# Refining a minibinder against tRNA 2-thiouridine synthesizing protein B

The target is tRNA 2-thiouridine synthesizing protein B from Lonepinella, or possibly one domain of it, and the starting design is a 63-residue minibinder.

Target sequence: MLYTFSNAQYSATELQRYFAQLTEQDAVVLWGDGVLLMVKQVALLQHVKKGYVMQEDLIARHLQQHPNLTLLKDHIQPINMTQFVTLTEQYSPQFAL

Starting design: SYYEKFKKMYSSYVKRKGPPKSGSSYFVEFSPEVLRIFRQFVEAAARGDDELVDELAAEFAAL

The predicted pose of the binder on its target:
Amino acid sequence: MLYTFSNAQYSATELQRYFAQLTEQDAVVLWGDGVLLMVKQVALLQHVKKGYVMQEDLIARHLQQHPNLTLLKDHIQPINMTQFVTLTEQYSPQFAL
Amino acid sequence: SYYEKFKKMYSSYVKRKGPPKSGSSYFVEFSPEVLRIFRQFVEAAARGDDELVDELAAEFAAL
């Protein structure tokens, strides 16, 4: 399953549930305002094995050099539009959040 | 930008195929046709083919 987080805010209970149910067949994409989870949710994201964040959305918010990207280097990697389409081909279904 | 067009395509499609309201989370399976258009879109964008990008966006909107 591909979890695509596009919003800046989610309930703490909802986020804990989504991250607790991740398996090896799942991946996480942060895009749009969802890139703010990289700032707000470091502790949850440290449990993600296959995490991605849209580089263009980081640049638009001046987050591309944010220190949390270094802290999360083994959990979240920046991607481009082509890599996002590749993820939509590799993971099914999409879970839009 | 090409990315902003892509975001609109994705968001509009996911909205049309999802439940109408209130819970803003939902599952979508992408058909082979959706995946083909997405792949062709990013390839056209990578070579700066604005006409094909617009044609693919219009084709996608008709799905």

Every structure and every effect on binding described here is a computational prediction, not a measurement.

The binder's first helix lays Tyr3, Phe6, Lys7 and Tyr10 around the target's Trp31, with Lys7 forming a salt bridge to the target's Asp57. A short binder strand pairs with the target's C-terminal strand through backbone hydrogen bonds, from Tyr26 to Ala96 and from Val28 to Gln94. The binder's second helix runs along the target helix spanning Met81 to Glu89.

Each candidate is built from the current lead, the best design so far, and compared with it. Replacements always refer to binder residues.

## Phe38→Leu and Val42→Ala

Both replacements shrink side chains on the second helix, where Phe38 rests against the target's Val85 and Val42 meets its Met81, Thr82 and Val85. With this pair, the predicted affinity stays about where it was, and the lead is unchanged.

Leu38 still reaches Val85, while Ala42 only grazes its three neighbours. This patch seems to tolerate less bulk when the side chains remain nonpolar.

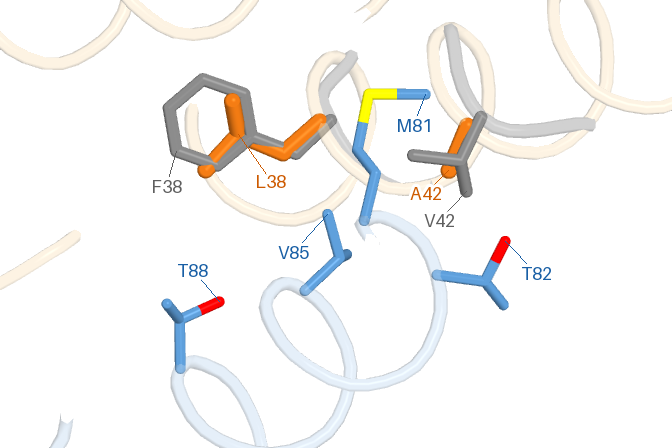
Phe38→Leu and Val42→Ala near the target's Met81, Thr82, Val85 and Thr88, with old side chains in gray, new ones in orange and target residues in blue. These views use one predicted model apiece and draw its polar contacts as dashes; the text follows the consensus of the predictions, so the two can differ.

## Phe38→Tyr

This candidate adds a hydroxyl to the ring that leans on the target's Val85. Per the model, Phe38→Tyr probably impairs recognition of the target severely, and it is dropped.

Tyr38 keeps the Val85 contact, so the contacts alone do not explain the loss. One possibility is that the hydroxyl enters a tight, greasy space, giving up water without finding a hydrogen-bond partner.

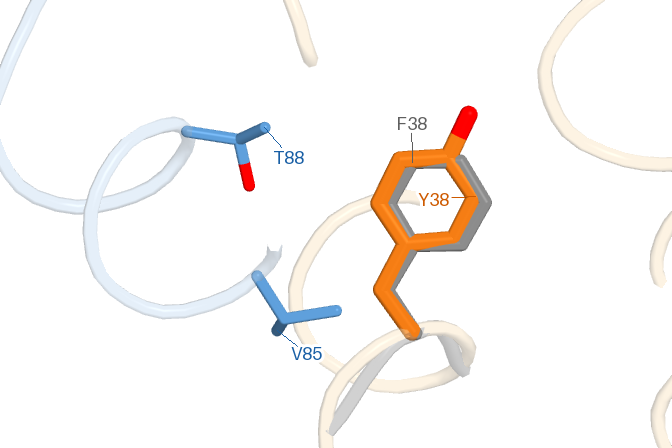
Phe38→Tyr beside the target's Val85 and Thr88.

## Tyr10→Ser

The binder's Tyr10, on the first helix, lies against the target's Trp31 and Phe84. When it comes to Tyr10→Ser, predicted binding gets worse, so tyrosine stays.

Ser10 still touches Trp31 but loses Phe84. A small polar side chain probably cannot cover these aromatic residues as a ring does.

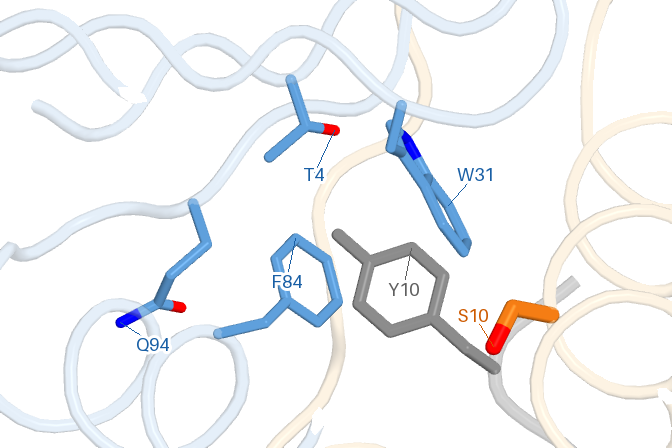
Tyr10→Ser with the target's Thr4, Trp31, Phe84 and Gln94.

## Tyr3→Phe

Tyr3, early in the first helix, contacts the target's Trp31, Met54, Glu56, Asp57 and Met81, and hydrogen-bonds to Asp57. Relative to the current lead, the Tyr3→Phe variant does essentially nothing to predicted binding and is not kept.

Phe3 retains Met54, Glu56 and Asp57 but loses the hydrogen bond and the contacts with Trp31 and Met81. The hydroxyl appears dispensable, although a new hydrogen bond from the binder's Tyr10 to the target's Thr88 may compensate.

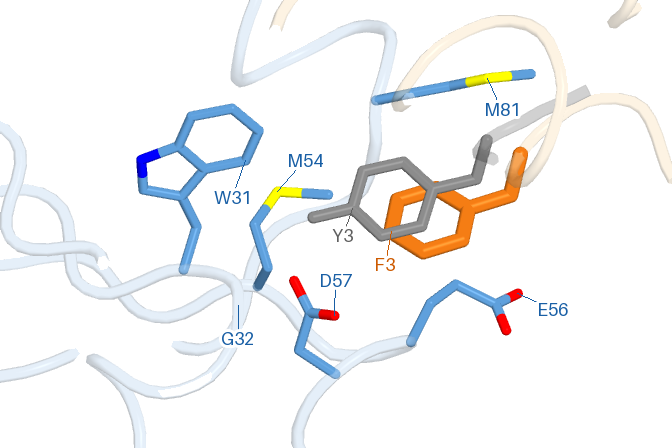
Tyr3→Phe among the target's Trp31, Met54, Glu56, Asp57 and Met81.

## Phe30→Leu

Phe30 sits in the loop after the binder's strand, against the target's Thr88 and Gln94. Introduce Phe30→Leu and you get no real shift in computed binding, so the lead stands.

Leu30 meets the same residues, suggesting that nonpolar bulk is enough here and a ring is optional.

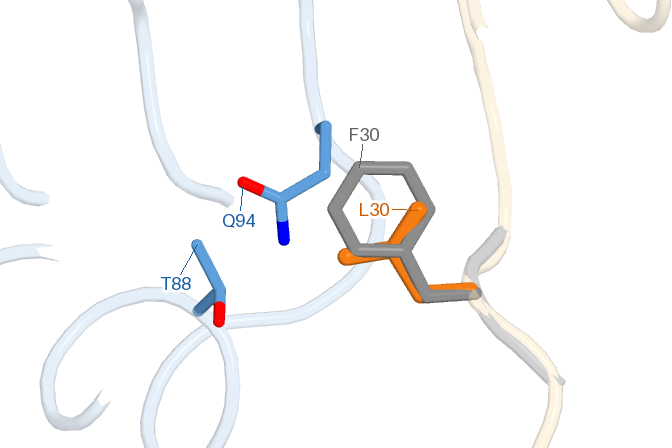
Phe30→Leu next to the target's Thr88 and Gln94.

## Arg39→Gly

From the second helix, Arg39 hydrogen-bonds to the target's Thr86 and forms a salt bridge with its Glu89. With Arg39→Gly, the predicted affinity falls sharply, and arginine is retained.

Gly39 merely brushes Val85, and the binder's Leu35 loses contact with the target's Thr88. Losing both polar links is a likely cause. Glycine also tends to destabilize helices, which may add to the damage.

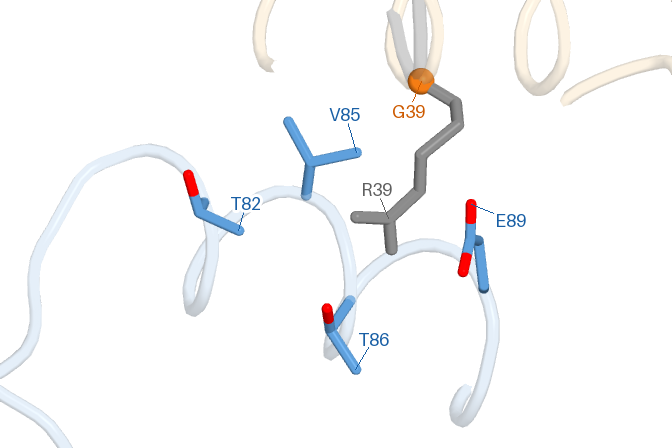
Arg39→Gly facing the target's Thr82, Val85, Thr86 and Glu89.

## Tyr26→Met

Tyr26, in the binder's strand, lies against the target's Ala96 and forms a backbone hydrogen bond with it. Per the model, Tyr26→Met probably leaves recognition of the target intact, and the lead does not change.

Met26 gives up the close packing but keeps the hydrogen bond. Strand pairing uses main-chain atoms, which may be why the ring can be spared.

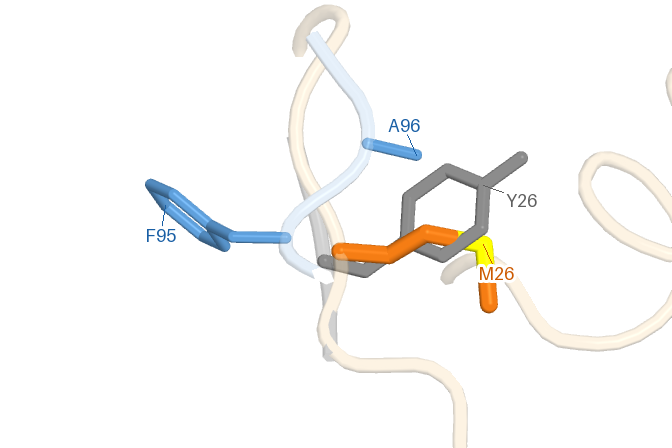
Tyr26→Met alongside the target's Phe95 and Ala96.

## Tyr3→Arg

This replacement puts a positive charge where Tyr3 spans the target's Trp31, Met54, Glu56, Asp57 and Met81. With Tyr3→Arg, modelled binding gets worse, and the candidate is set aside.

Arg3 touches only Glu56 and Met81 and forms no salt bridge, despite the nearby acids. Since phenylalanine is tolerated, the site probably values a flat ring more than an opposite charge.

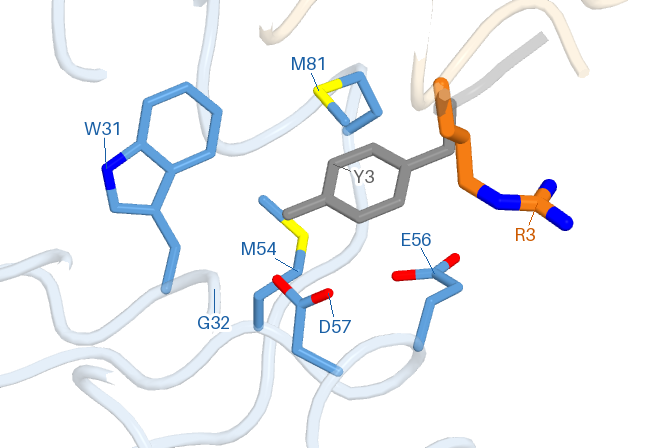
Tyr3→Arg among the target's Trp31, Met54, Glu56, Asp57 and Met81.

## Ser25→Arg and Phe27→Leu

Ser25, in the loop before the binder's strand, touches the target's Phe95, while Phe27, within the strand, contacts its Met1 and Phe95. What this variant does to predicted binding is improve it. It becomes the current lead, and both replacements carry forward.

Leu27 keeps Met1 and Phe95 and adds Pro93, whereas Arg25 finds no consistent partner. The binder's Tyr10 also gains a hydrogen bond to the target's Thr88. Leucine may fit the strand edge better, but neither replacement is tested alone, so neither can take the credit.

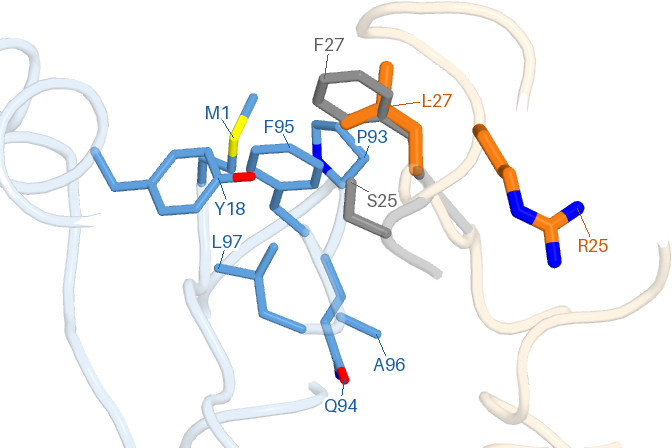
Ser25→Arg and Phe27→Leu near the target's Met1, Tyr18, Pro93, Phe95 and Leu97.

## Glu29→Asn and Phe41→Met

In the current lead, Glu29, just past the strand, only skims the target's Pro93, and Phe41, on the second helix, lightly touches its Met81. Introduce both replacements and the result is a decline in predicted binding, so neither is kept.

Asn29 gains a hydrogen bond to the target's Ser92, but Met41 has no stable target contact, and the binder's Tyr10 loses its hydrogen bonds to the target's Thr88 and Gln94. Either replacement could be responsible. A new hydrogen bond does not guarantee a better interface.

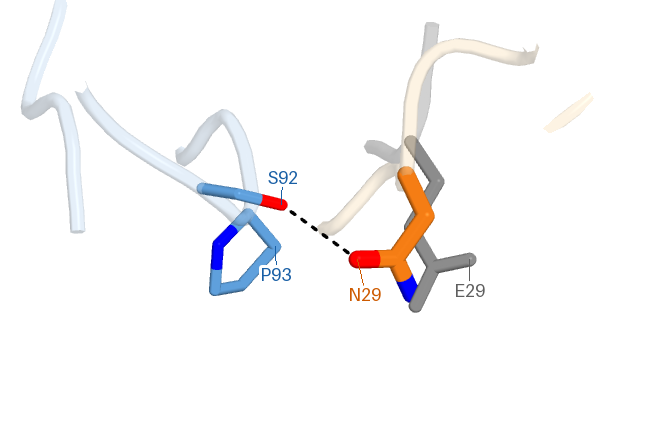
Glu29→Asn beside the target's Ser92 and Pro93.

## Ser24→Gly

Ser24 lies in the loop leading into the binder's strand and has no persistent contact with the target. With Ser24→Gly, the predicted affinity rises, and this candidate becomes the current lead.

Gly24 itself only grazes the target's Ala96 and Leu97. Next door, however, the binder's Arg25 now lies against the target's Tyr10, Phe95 and Leu97 and forms a salt bridge with its Glu14. The binder's Tyr3 and Phe6 also regain contact with the target's Trp31. Glycine allows backbone angles that serine disfavors, so it may let the loop settle and bring Arg25 into place.

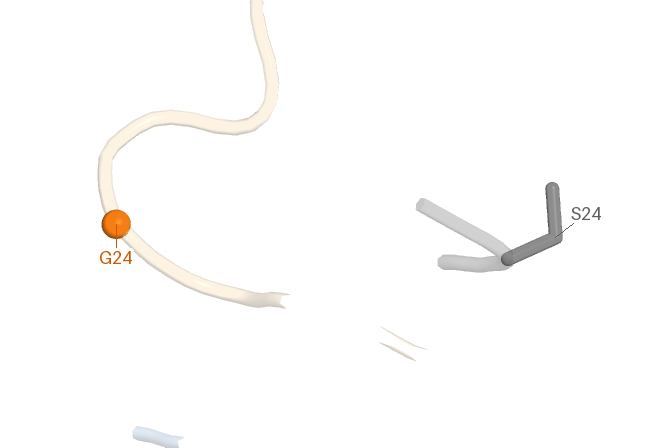
Ser24→Gly, with the old binder laid onto the new pose and no target residue close enough to be drawn.

## Arg39→Trp

Here a large aromatic group replaces the arginine that links to the target's Thr86 and Glu89. Per the model, Arg39→Trp probably impairs recognition of the target, and the lead is unchanged.

Trp39 covers Thr82, Val85 and Thr86 and hydrogen-bonds to Glu89, but it cannot form a salt bridge. Glycine and tryptophan both lose ground, which suggests that the positive charge matters and extra surface does not substitute for it.

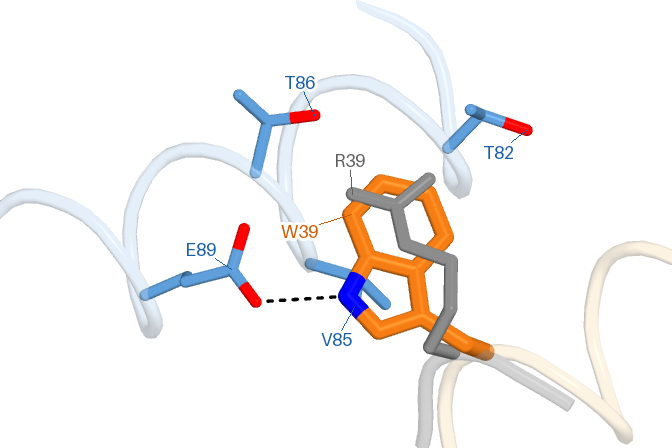
Arg39→Trp facing the target's Thr82, Val85, Thr86 and Glu89.

## Phe6→Leu

Phe6, on the first helix, nestles among the target's Trp31, Met81, Phe84 and Val85. When it comes to Phe6→Leu, predicted binding stays about level, and phenylalanine remains.

Leu6 keeps only Met81, so the tolerance is surprising. New contacts from the binder's Tyr2 to the target's Met81, and from its Tyr10 to the target's Thr4 and Gln94, may offset the loss.

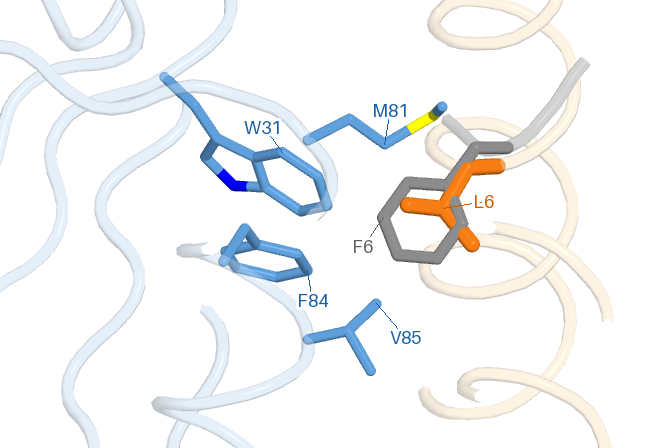
Phe6→Leu among the target's Trp31, Met81, Phe84 and Val85.

## Val42→Ile

This candidate slightly enlarges the second-helix side chain that meets the target's Met81, Thr82 and Val85. The Val42→Ile variant does essentially nothing to computed binding and is not adopted.

Ile42 touches the same residues. Together with the earlier alanine-containing candidate, this suggests that size is not critical here.

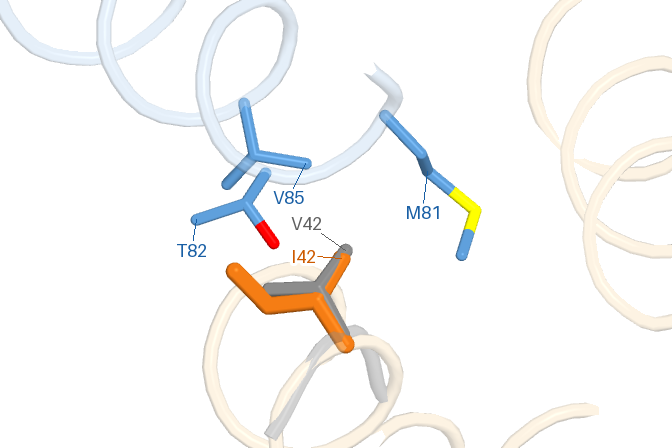
Val42→Ile against the target's Met81, Thr82 and Val85.

## Phe38→Leu

Phe38, which rests on the target's Val85, is now replaced by leucine without its earlier companion change. Introduce Phe38→Leu and you get no appreciable shift in predicted binding, so the lead holds.

Leu38 preserves the Val85 contact. Leucine and phenylalanine both serve where tyrosine fares badly, consistent with a site that favors a purely nonpolar side chain.

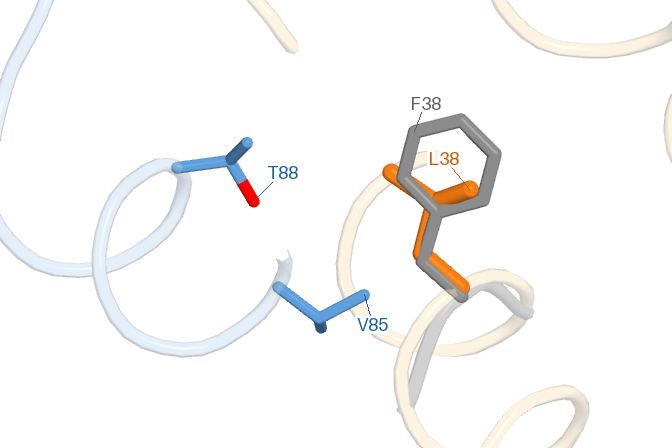
Phe38→Leu beside the target's Val85 and Thr88.

## Tyr26→Glu

This replacement puts an acid in the binder's strand, where Tyr26 lies against the target's Ala96 and pairs with its backbone. With Tyr26→Glu, the predicted affinity falls, and tyrosine stays.

Glu26 keeps the backbone hydrogen bond but loses the packing, and the binder's Tyr3 and Phe6 slip off the target's Trp31. Methionine loses the same Ala96 packing without penalty in an earlier lead, so the likelier problem is glutamate's charge or its weaker preference for strands.

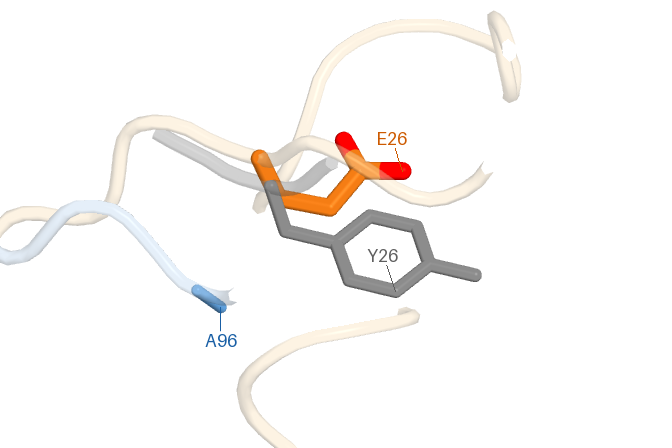
Tyr26→Glu next to the target's Ala96.

## The final design and what this target wants

The best design overall carries Ser24→Gly, Ser25→Arg and Phe27→Leu. It is predicted to bind better than the starting design, with a confidently modelled interface.

Final design: SYYEKFKKMYSSYVKRKGPPKSGGRYLVEFSPEVLRIFRQFVEAAARGDDELVDELAAEFAAL

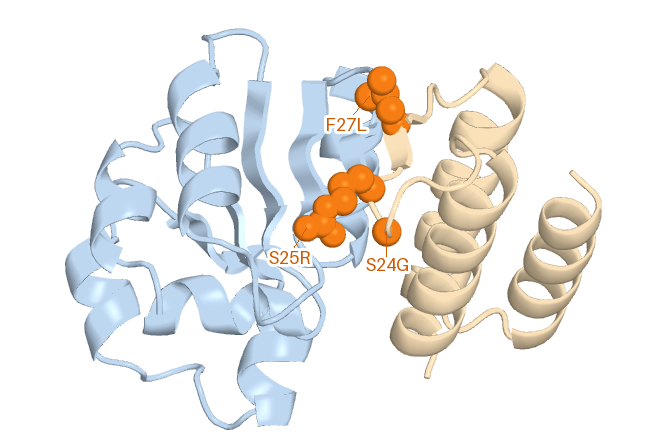
The whole final complex, with the target in pale blue, the binder in pale orange and the side chains that differ from the start as orange spheres.

On the binder's first helix, the predictions favor aromatic rings at positions 3 and 10, around the target's Trp31, Met54 and Phe84, with phenylalanine or leucine at position 6. On the second helix, they favor arginine at 39, facing the target's Thr86 and Glu89, and a nonpolar side chain at 38 against its Val85. Positions 30 and 42 accept nonpolar residues of different sizes.

Along the target's C-terminal strand, the favored designs keep the backbone pairing from binder positions 26 and 28, with an uncharged side chain at 26. The predicted gains come from this region: Arg25 and Leu27 together, then glycine at 24, after which Arg25 reaches the target's Glu14.

The predictions argue against tyrosine at 38, giving up the charge at 39, serine at 10, arginine at 3, glutamate at 26, and the combination of Asn29 with Met41.